The starting design is a 78-residue minibinder that rests its third and fourth helices against spermidine synthase from Legionella.

Target sequence, possibly one domain of the protein: MWKTLAGQCIFATPNGAKVHQNLFYRWLTLGSDSLQSMINRRNPAKPGLSYIKHLTFAVRTQPADCCLLGLGGAGVAHALAPLFPSLSMLAVENNPEVIHIAYKYFMAGEIKNLHVLQEDANLFVQQHTRRYHHVLLDLYEAHSFPSHCNTPKFFNACYNLLYKNGILAVNLANINEHWSIFRHIHTQFNGNLIALPVKNTANLIILACRTATLSPYLETLRKSGELKKLFWEPRWGHVAEI

Starting design: SVVDEVRSVLKDSGLLTEKAESILEDAAETGDIEDMYDDLMDELDYIADHSEYDVYDEVEEAMEKTAKLVIADHKANQ

The predicted pose of the binder on its target:
């Protein structure tokens, strides 16, 4: 990863969270070498990690209020806020160290349309306090998707958190877990989903639509101007590239 | 100069587009190497997004070489 060249550690916690920076980038790791978040210091709205483009694609196509499950270094919020300043974003983050880091080192306080709630994502979605058109899931800690969120019950709650025709966007960051998590989403959304591989990374983004019929959403994506490919693959179903 | 070194990286990689040359010329005139970096990274992202798989490695290598040159130039001028 060339963006981390000549990085200097500027903050560390006893729990293994570290913030590094160089001239252009600042990034967060959570006890492993895996990059959890990266901000472009001169232009925070330009994603440091390539998967953010794919994870935000549904929102950029149909802008509406978002629930972000996982905050990290606020990469999703930074990417969306300048494009859609009237769009409200609620980020749910369990780790108070991550929240502190996002505000102190990742400019989260500059994002006027972002609100942060300290809460466990699984508990949050079970409460069903309101609905959203977009729920974005970016929950990786170190190498793994949290096991208590990798359940049919969790994805059922995510489904119920959406308005009709709402979109769940999921970041799958560990290639060994992609299929098992994908199957939970596929079952809950009755196969109304699109897989978005992130070129030259391990990331796979799943867009799952709360709908009876996916075709109108596929047409919306075709009209976005970003869609390079859309095809059917027997194992994964609809697969798109942007 | 660092501008000339970066031009050589892009030329050798086959990525010296008209827009990339314009960015380099502006930087040579203004001396703003950090703006040059930002604008070139945007152009290289554009090239990668609009080409077949066969240029990804070339773009990534050019980005890495450019970043190394700019970081080294910045350290030398501190």
């Amino acid at each position: 990863m060339w963006k981390t060249l000549a990085g200097q550690c500027i903050f560390a916690t006893p729990n293994g969270a570290k913030v590094h920076q160089n001239l252009f980038y600042r990034w967060l790791t959570l006890g492993s070498d895996s990059l959890q978040s990266m901000i472009n210091r001169r232009n925070p709205a330009k994603p440091g990690l390539s998967y953010i483009k794919h994870l935000t694609f549904a929102v950029r196509t149909q802008p509406a209020d978002c629930c972000l499950l996982g905050l990290g270094g606020a990469g999703v919020a930074h990417a969306l806020a300048p494009l859609f300043p009237s769009l409200s974003m609620l980020a749910v983050e369990n780790n108070p160290e991550v929240i502190h880091i996002a505000y102190k080192y990742f400019m989260a306080g500059e994002i006027k349309n972002l609100h942060v709630l300290q809460e466990d994502a699984n508990l949050f979605v079970q409460q069903h306090t309101r609905r959203y058109h977009h729920v974005l899931l970016d929950l990786y800690e170190a190498h793994s998707f949290p096991s208590h969120c990798n359940t049919p019950k969790f994805f059922n709650a995510c489904y119920n958190l959406l308005y009709k025709n709402g979109i769940l966007a999921v970041n799958l960051a560990n290639i060994n877990e992609h299929w098992s998590i994908f199957r939970h989403i596929h079952t809950q959304f009755n196969g109304n989903l699109i897989a978005l591989p992130v070129k030259n990374t391990a990331n796979l983004i799943i867009l799952a639509c709360r709908t009876a019929t996916l075709s109108p959403y596929l047409e919306t994506l075709r009209k976005s101007g970003e869609l390079k490919k859309l095809f059917w693959e027997p194992r994964w179903g609809h697969v798109a590239e942007i | 100069s660092v501008v000339d070194e970066v031009r050589s990286v892009l030329k050798d990689s086959g990525l010296l587009t008209e827009k990339a040359e314009s960015i380099l010329e502006d930087a040579a005139e203004t001396g703003d190497i950090e703006d040059m970096y930002d604008d070139l990274m945007d152009e290289l992202d554009y090239i990668a997004d609009h080409s077949e798989y066969d240029v990804y490695d070339e773009v990534e290598e050019a980005m890495e070489k450019t970043a190394k040159l700019v970081i080294a130039d910045h350290k030398a001028n501190q």

On binder helix 3, E34, D35 and D38 form salt bridges with target R42, D42 and D45 with target K46, and D49 with target K53. Binder Y37 lies against target F24, and M41 against target W2. Helix 4 runs past the target's W2, L5, L23 and F24, all loop residues, and its Y56 meets target N200. All structures and binding effects described here come from computation rather than measurement.

The first design, E64->V in helix 4, is expected to be a far weaker binder than the start. Valine touches target W2 as glutamate does, but hydrogen bonds disappear elsewhere, between binder Y37 and target Y25 and between binder E60 and target W2. Valine branches close to the backbone and suits helices poorly, so it may disturb how this helix sits. The start remains the running best.

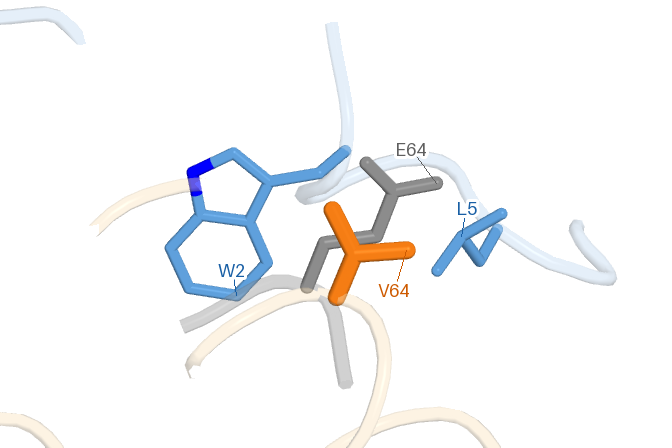
E64->V near target W2 and L5, with the old side chain gray, the new one orange and target residues blue. Dashes in these pictures mark polar contacts in a single prediction; the description keeps to bonds found in a majority of the models.

D49->Y, in helix 3, is predicted to diminish binding and is dropped. Tyrosine keeps the backbone hydrogen bond to target K228, leans against that residue and adds a hydrogen bond to the backbone of target E226. However, it gives up the salt bridge with target K53. An acid may suit this lysine-bearing patch better than a bulky neutral ring.

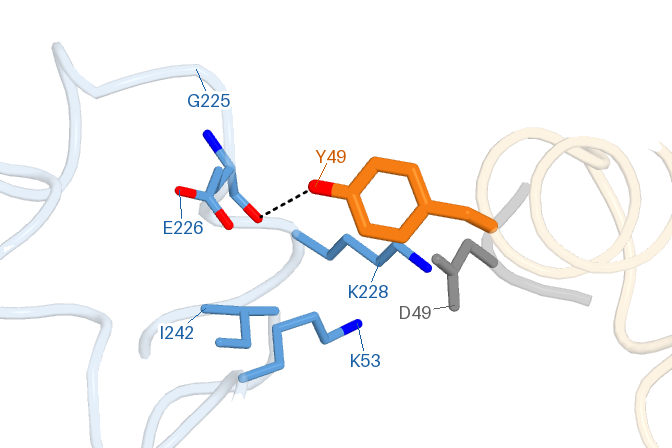
D49->Y with target K53, E226 and K228.

H74->M, in helix 4, brings a predicted loss, so histidine stays. Either side chain contacts target L23, but with methionine the hydrogen bond from binder Y37 to target Y25 is missing. A greasier residue might seem a natural partner for leucine, and the local contacts do not explain why it fares worse.

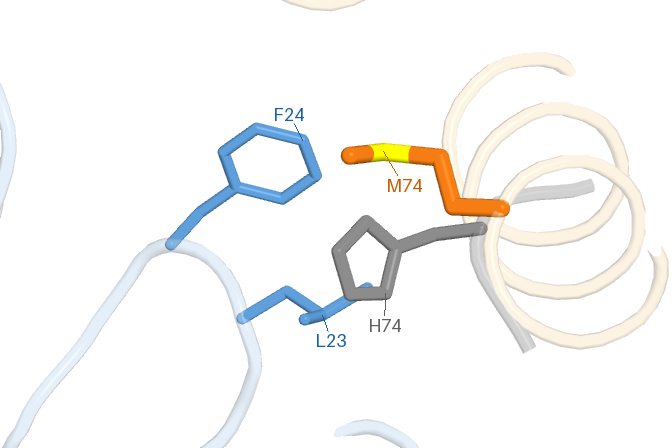
H74->M beside target L23 and F24.

Y37->F, in helix 3, is predicted to boost binding and gives a new running best. Removing the hydroxyl ends the hydrogen bond to target Y25, and binder E60 loses its hydrogen bond to target W2. The ring, though, now touches target W2 as well as F24. Nonpolar contact with these aromatic residues seems to be worth more than the bonds surrendered.

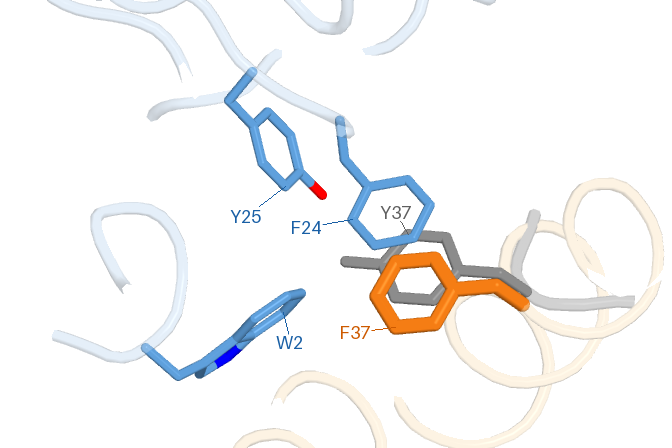
Y37->F among target W2, F24 and Y25.

Adding E34->L in helix 3 yields a predicted gain, and the running best now carries both L34 and F37. Glutamate forms a salt bridge with target R42. Leucine cannot, but it still lies against that arginine and also reaches target L23. An exposed salt bridge competes with water, so covering nonpolar surface is plausibly the better use of this position.

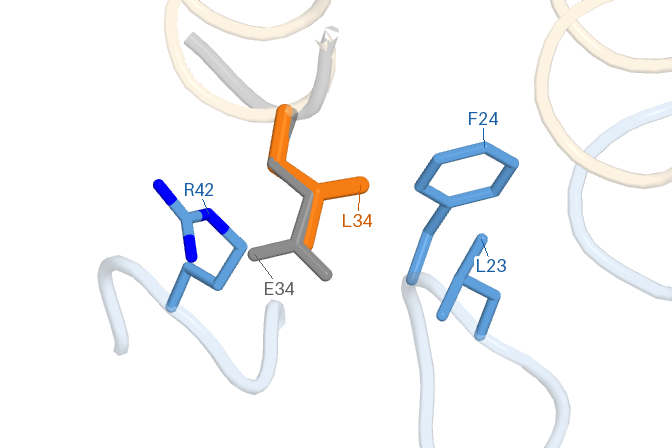
E34->L with target L23, F24 and R42.

H50->N, in helix 3, leaves predicted binding about the same and is not kept. Neither histidine nor asparagine makes lasting contact with the target, which probably explains why the swap matters so little.

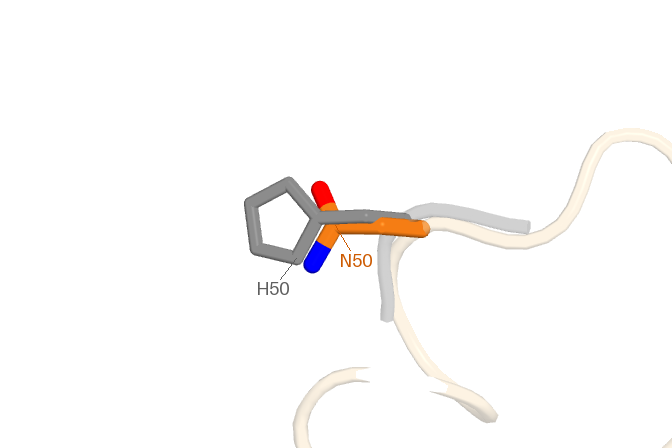
H50->N, with no target residue close enough to be drawn.

With F37->I, the design is expected to be a weaker binder than the running best. Isoleucine holds on to target F24 but no longer reaches W2. Other contacts go too: binder D45's salt bridge with target K46, binder D49's backbone hydrogen bond to target K228, and binder E64's contact with W2. Hydrophobicity alone appears insufficient here, and the ring's reach and flat shape may help seat the binder. F37 stays.

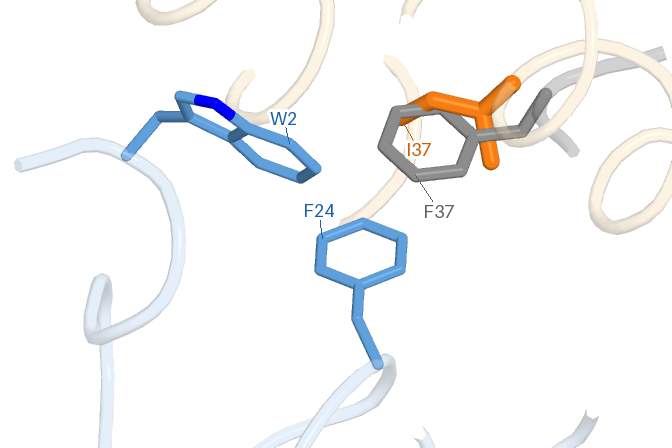
F37->I near target W2 and F24.

M63->K, in helix 4, makes no appreciable difference to predicted binding. Lysine's long carbon chain can stand in for methionine, and contact with target W2 persists. A salt bridge appears between binder D54 and target K199, and binder E60 regains its hydrogen bond to W2, yet these bring no net benefit. The running best keeps M63.

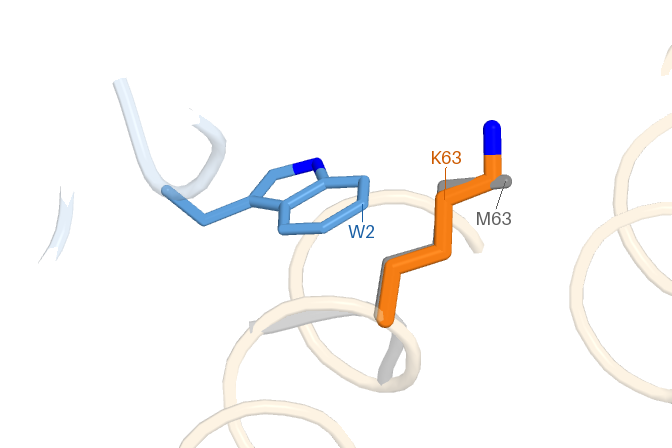
M63->K beside target W2.

For E60->D, also in helix 4, the prediction is essentially unchanged, and the mutation is set aside. In the running best, E60 only grazes target W2, and the shorter aspartate does the same, so there seems to be little to lose.

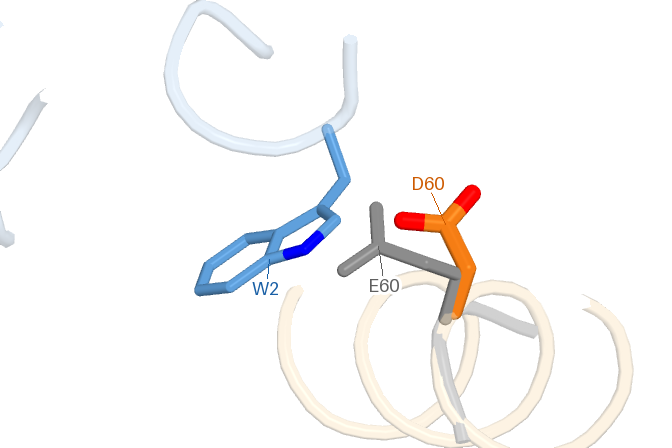
E60->D beside target W2.

The K68->R design is expected to bind about as well as the running best and is not carried forward. Both of these long, positive side chains rest against target L5 from helix 4, and arginine's larger head group finds no new partner.

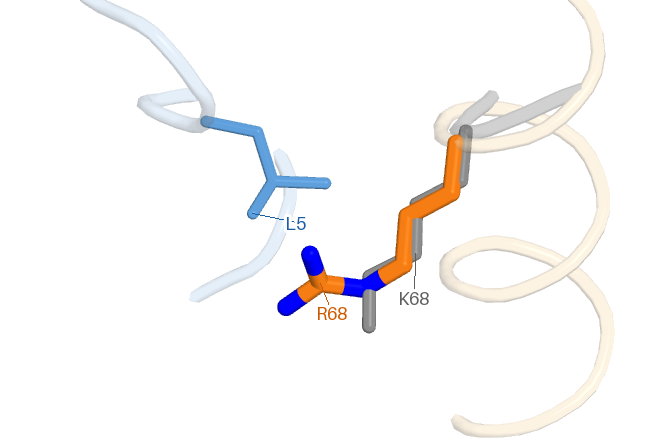
K68->R next to target L5.

A67->L, in helix 4, is expected to make a stronger binder. Alanine touches only target W2, whereas leucine spans target W2, K3, L5 and F24. Its neighbours adjust: binder L34 gains contact with F24 and binder E60 with W2, while binder F37 loses W2 and binder I71 loses F24. The larger side chain probably fills nonpolar space that alanine leaves open. L67 joins L34 and F37 in the running best.

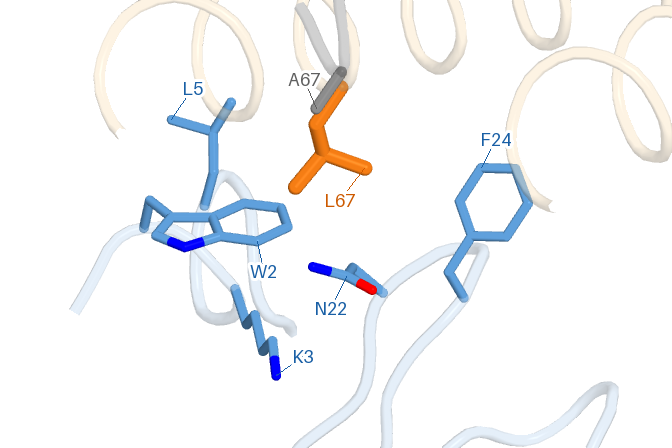
A67->L among target W2, K3, L5, N22 and F24.

L34->I results in a predicted loss, so leucine is retained. Isoleucine meets the same target residues, L23, F24 and R42, although binder D38 no longer lies snugly against R42. Since the two side chains are isomers, the likely cause is shape, with isoleucine's earlier branch fitting the helix or this surface less comfortably.

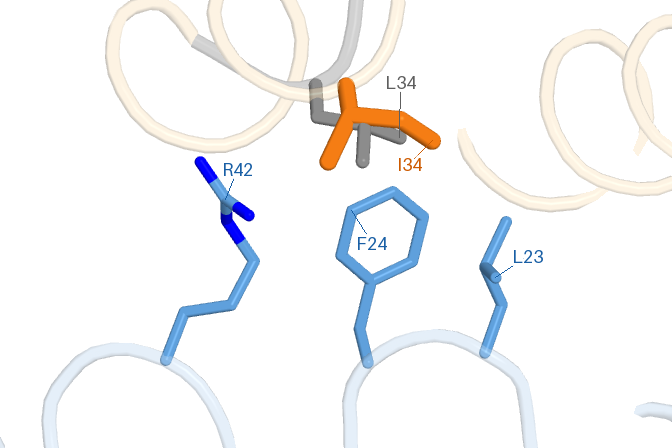
L34->I with target L23, F24 and R42.

D49->E produces neither a predicted gain nor a loss, and D49 stays. In the current running best, the aspartate has its backbone hydrogen bond to target K228 but no salt bridge with target K53. Glutamate trades the former for the latter, while binder L67 loses touch with target K3. Given the earlier loss with tyrosine, this suggests that an acid of either length suits the position.

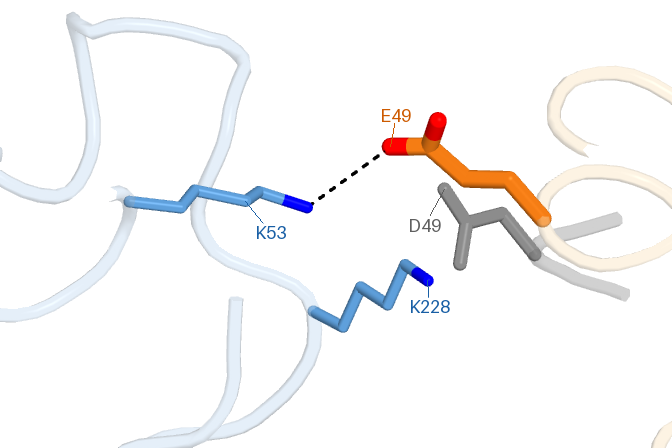
D49->E near target K53 and K228.

With E60->Q, predicted binding holds steady and the running best is unchanged. Glutamate by now lies against target W2, while glutamine only brushes it, and binder F37 recovers its contact with that tryptophan. Together with the aspartate result, this implies that neither charge nor exact length is critical at binder position 60.

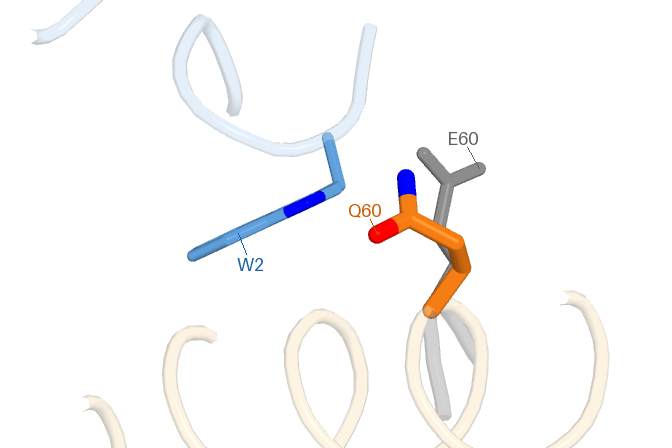
E60->Q beside target W2.

M41->E, in helix 3, is predicted to bind much like the running best and is not adopted. Glutamate preserves methionine's contact with target W2, hydrogen-bonds to target Y25, and lies along target K46 in a salt bridge. Elsewhere, binder F37 regains W2 and binder D49 regains target K53, while binder L67 loses target K3. The cost of stripping water from a charged group may cancel what the new bonds offer.

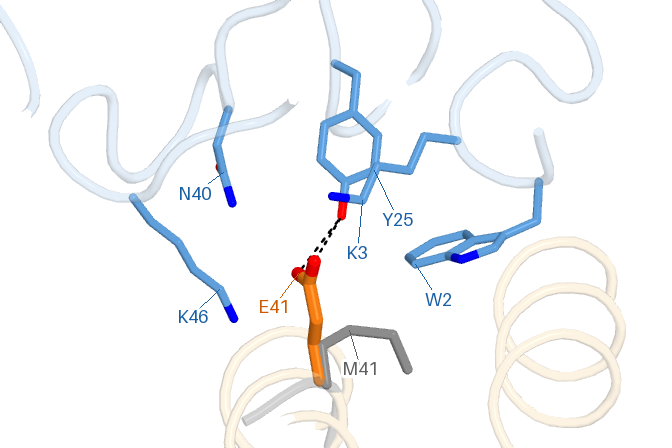
M41->E among target W2, K3, Y25, N40 and K46.

D42->S, in helix 3, has little effect on predicted binding, and the aspartate is kept. Its salt bridge with target K46 gives way to a glancing contact from serine. Binder D45 also pairs with that lysine, which may make D42 dispensable.

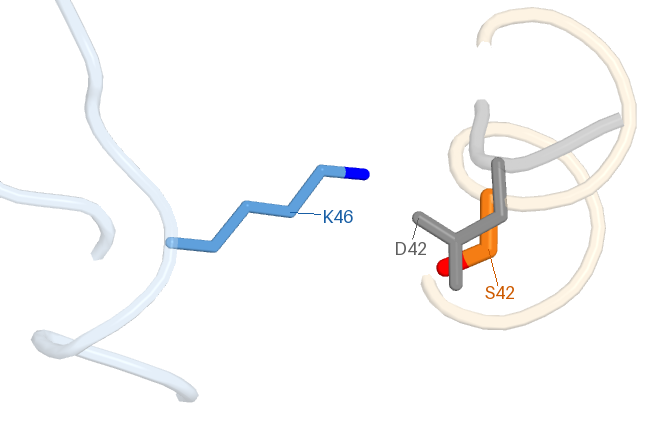
D42->S next to target K46.

The best design overall combines E34->L, Y37->F and A67->L. It is expected to be a far stronger binder than the start, and its interface is modelled with confidence.

Final design: SVVDEVRSVLKDSGLLTEKAESILEDAAETGDILDMFDDLMDELDYIADHSEYDVYDEVEEAMEKTLKLVIADHKANQ

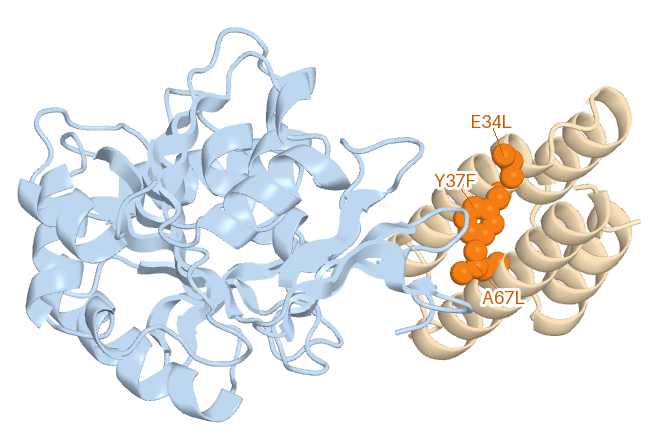
The whole final complex, with the target pale blue, the binder pale orange and the side chains that differ from the start as orange spheres.

The predictions favor a binder that covers the target's nonpolar loop residues W2, L5, L23 and F24 with well-shaped hydrophobic side chains: leucine at binder position 34, phenylalanine at 37 and leucine at 67. Binder M41, M63, E64, K68, V70 and H74 complete that surface, with glutamate strongly preferred to valine at 64 and histidine preferred to methionine at 74. Alongside it, the favored design keeps acids on helix 3, with D35 and D38 facing target R42, D42 and D45 facing target K46, and either acid at 49 near target K53 and K228.

Binder positions 41, 42, 50, 60, 63 and 68 each tolerate the substitutions tried, without a predicted gain. The changes to avoid are tyrosine at 49 and side chains that branch next to the backbone at 34, 37 or 64. Extra hydrogen bonds and salt bridges do not by themselves promise improvement here, since every predicted gain comes with a nonpolar side chain reaching more of the target's hydrophobic patch.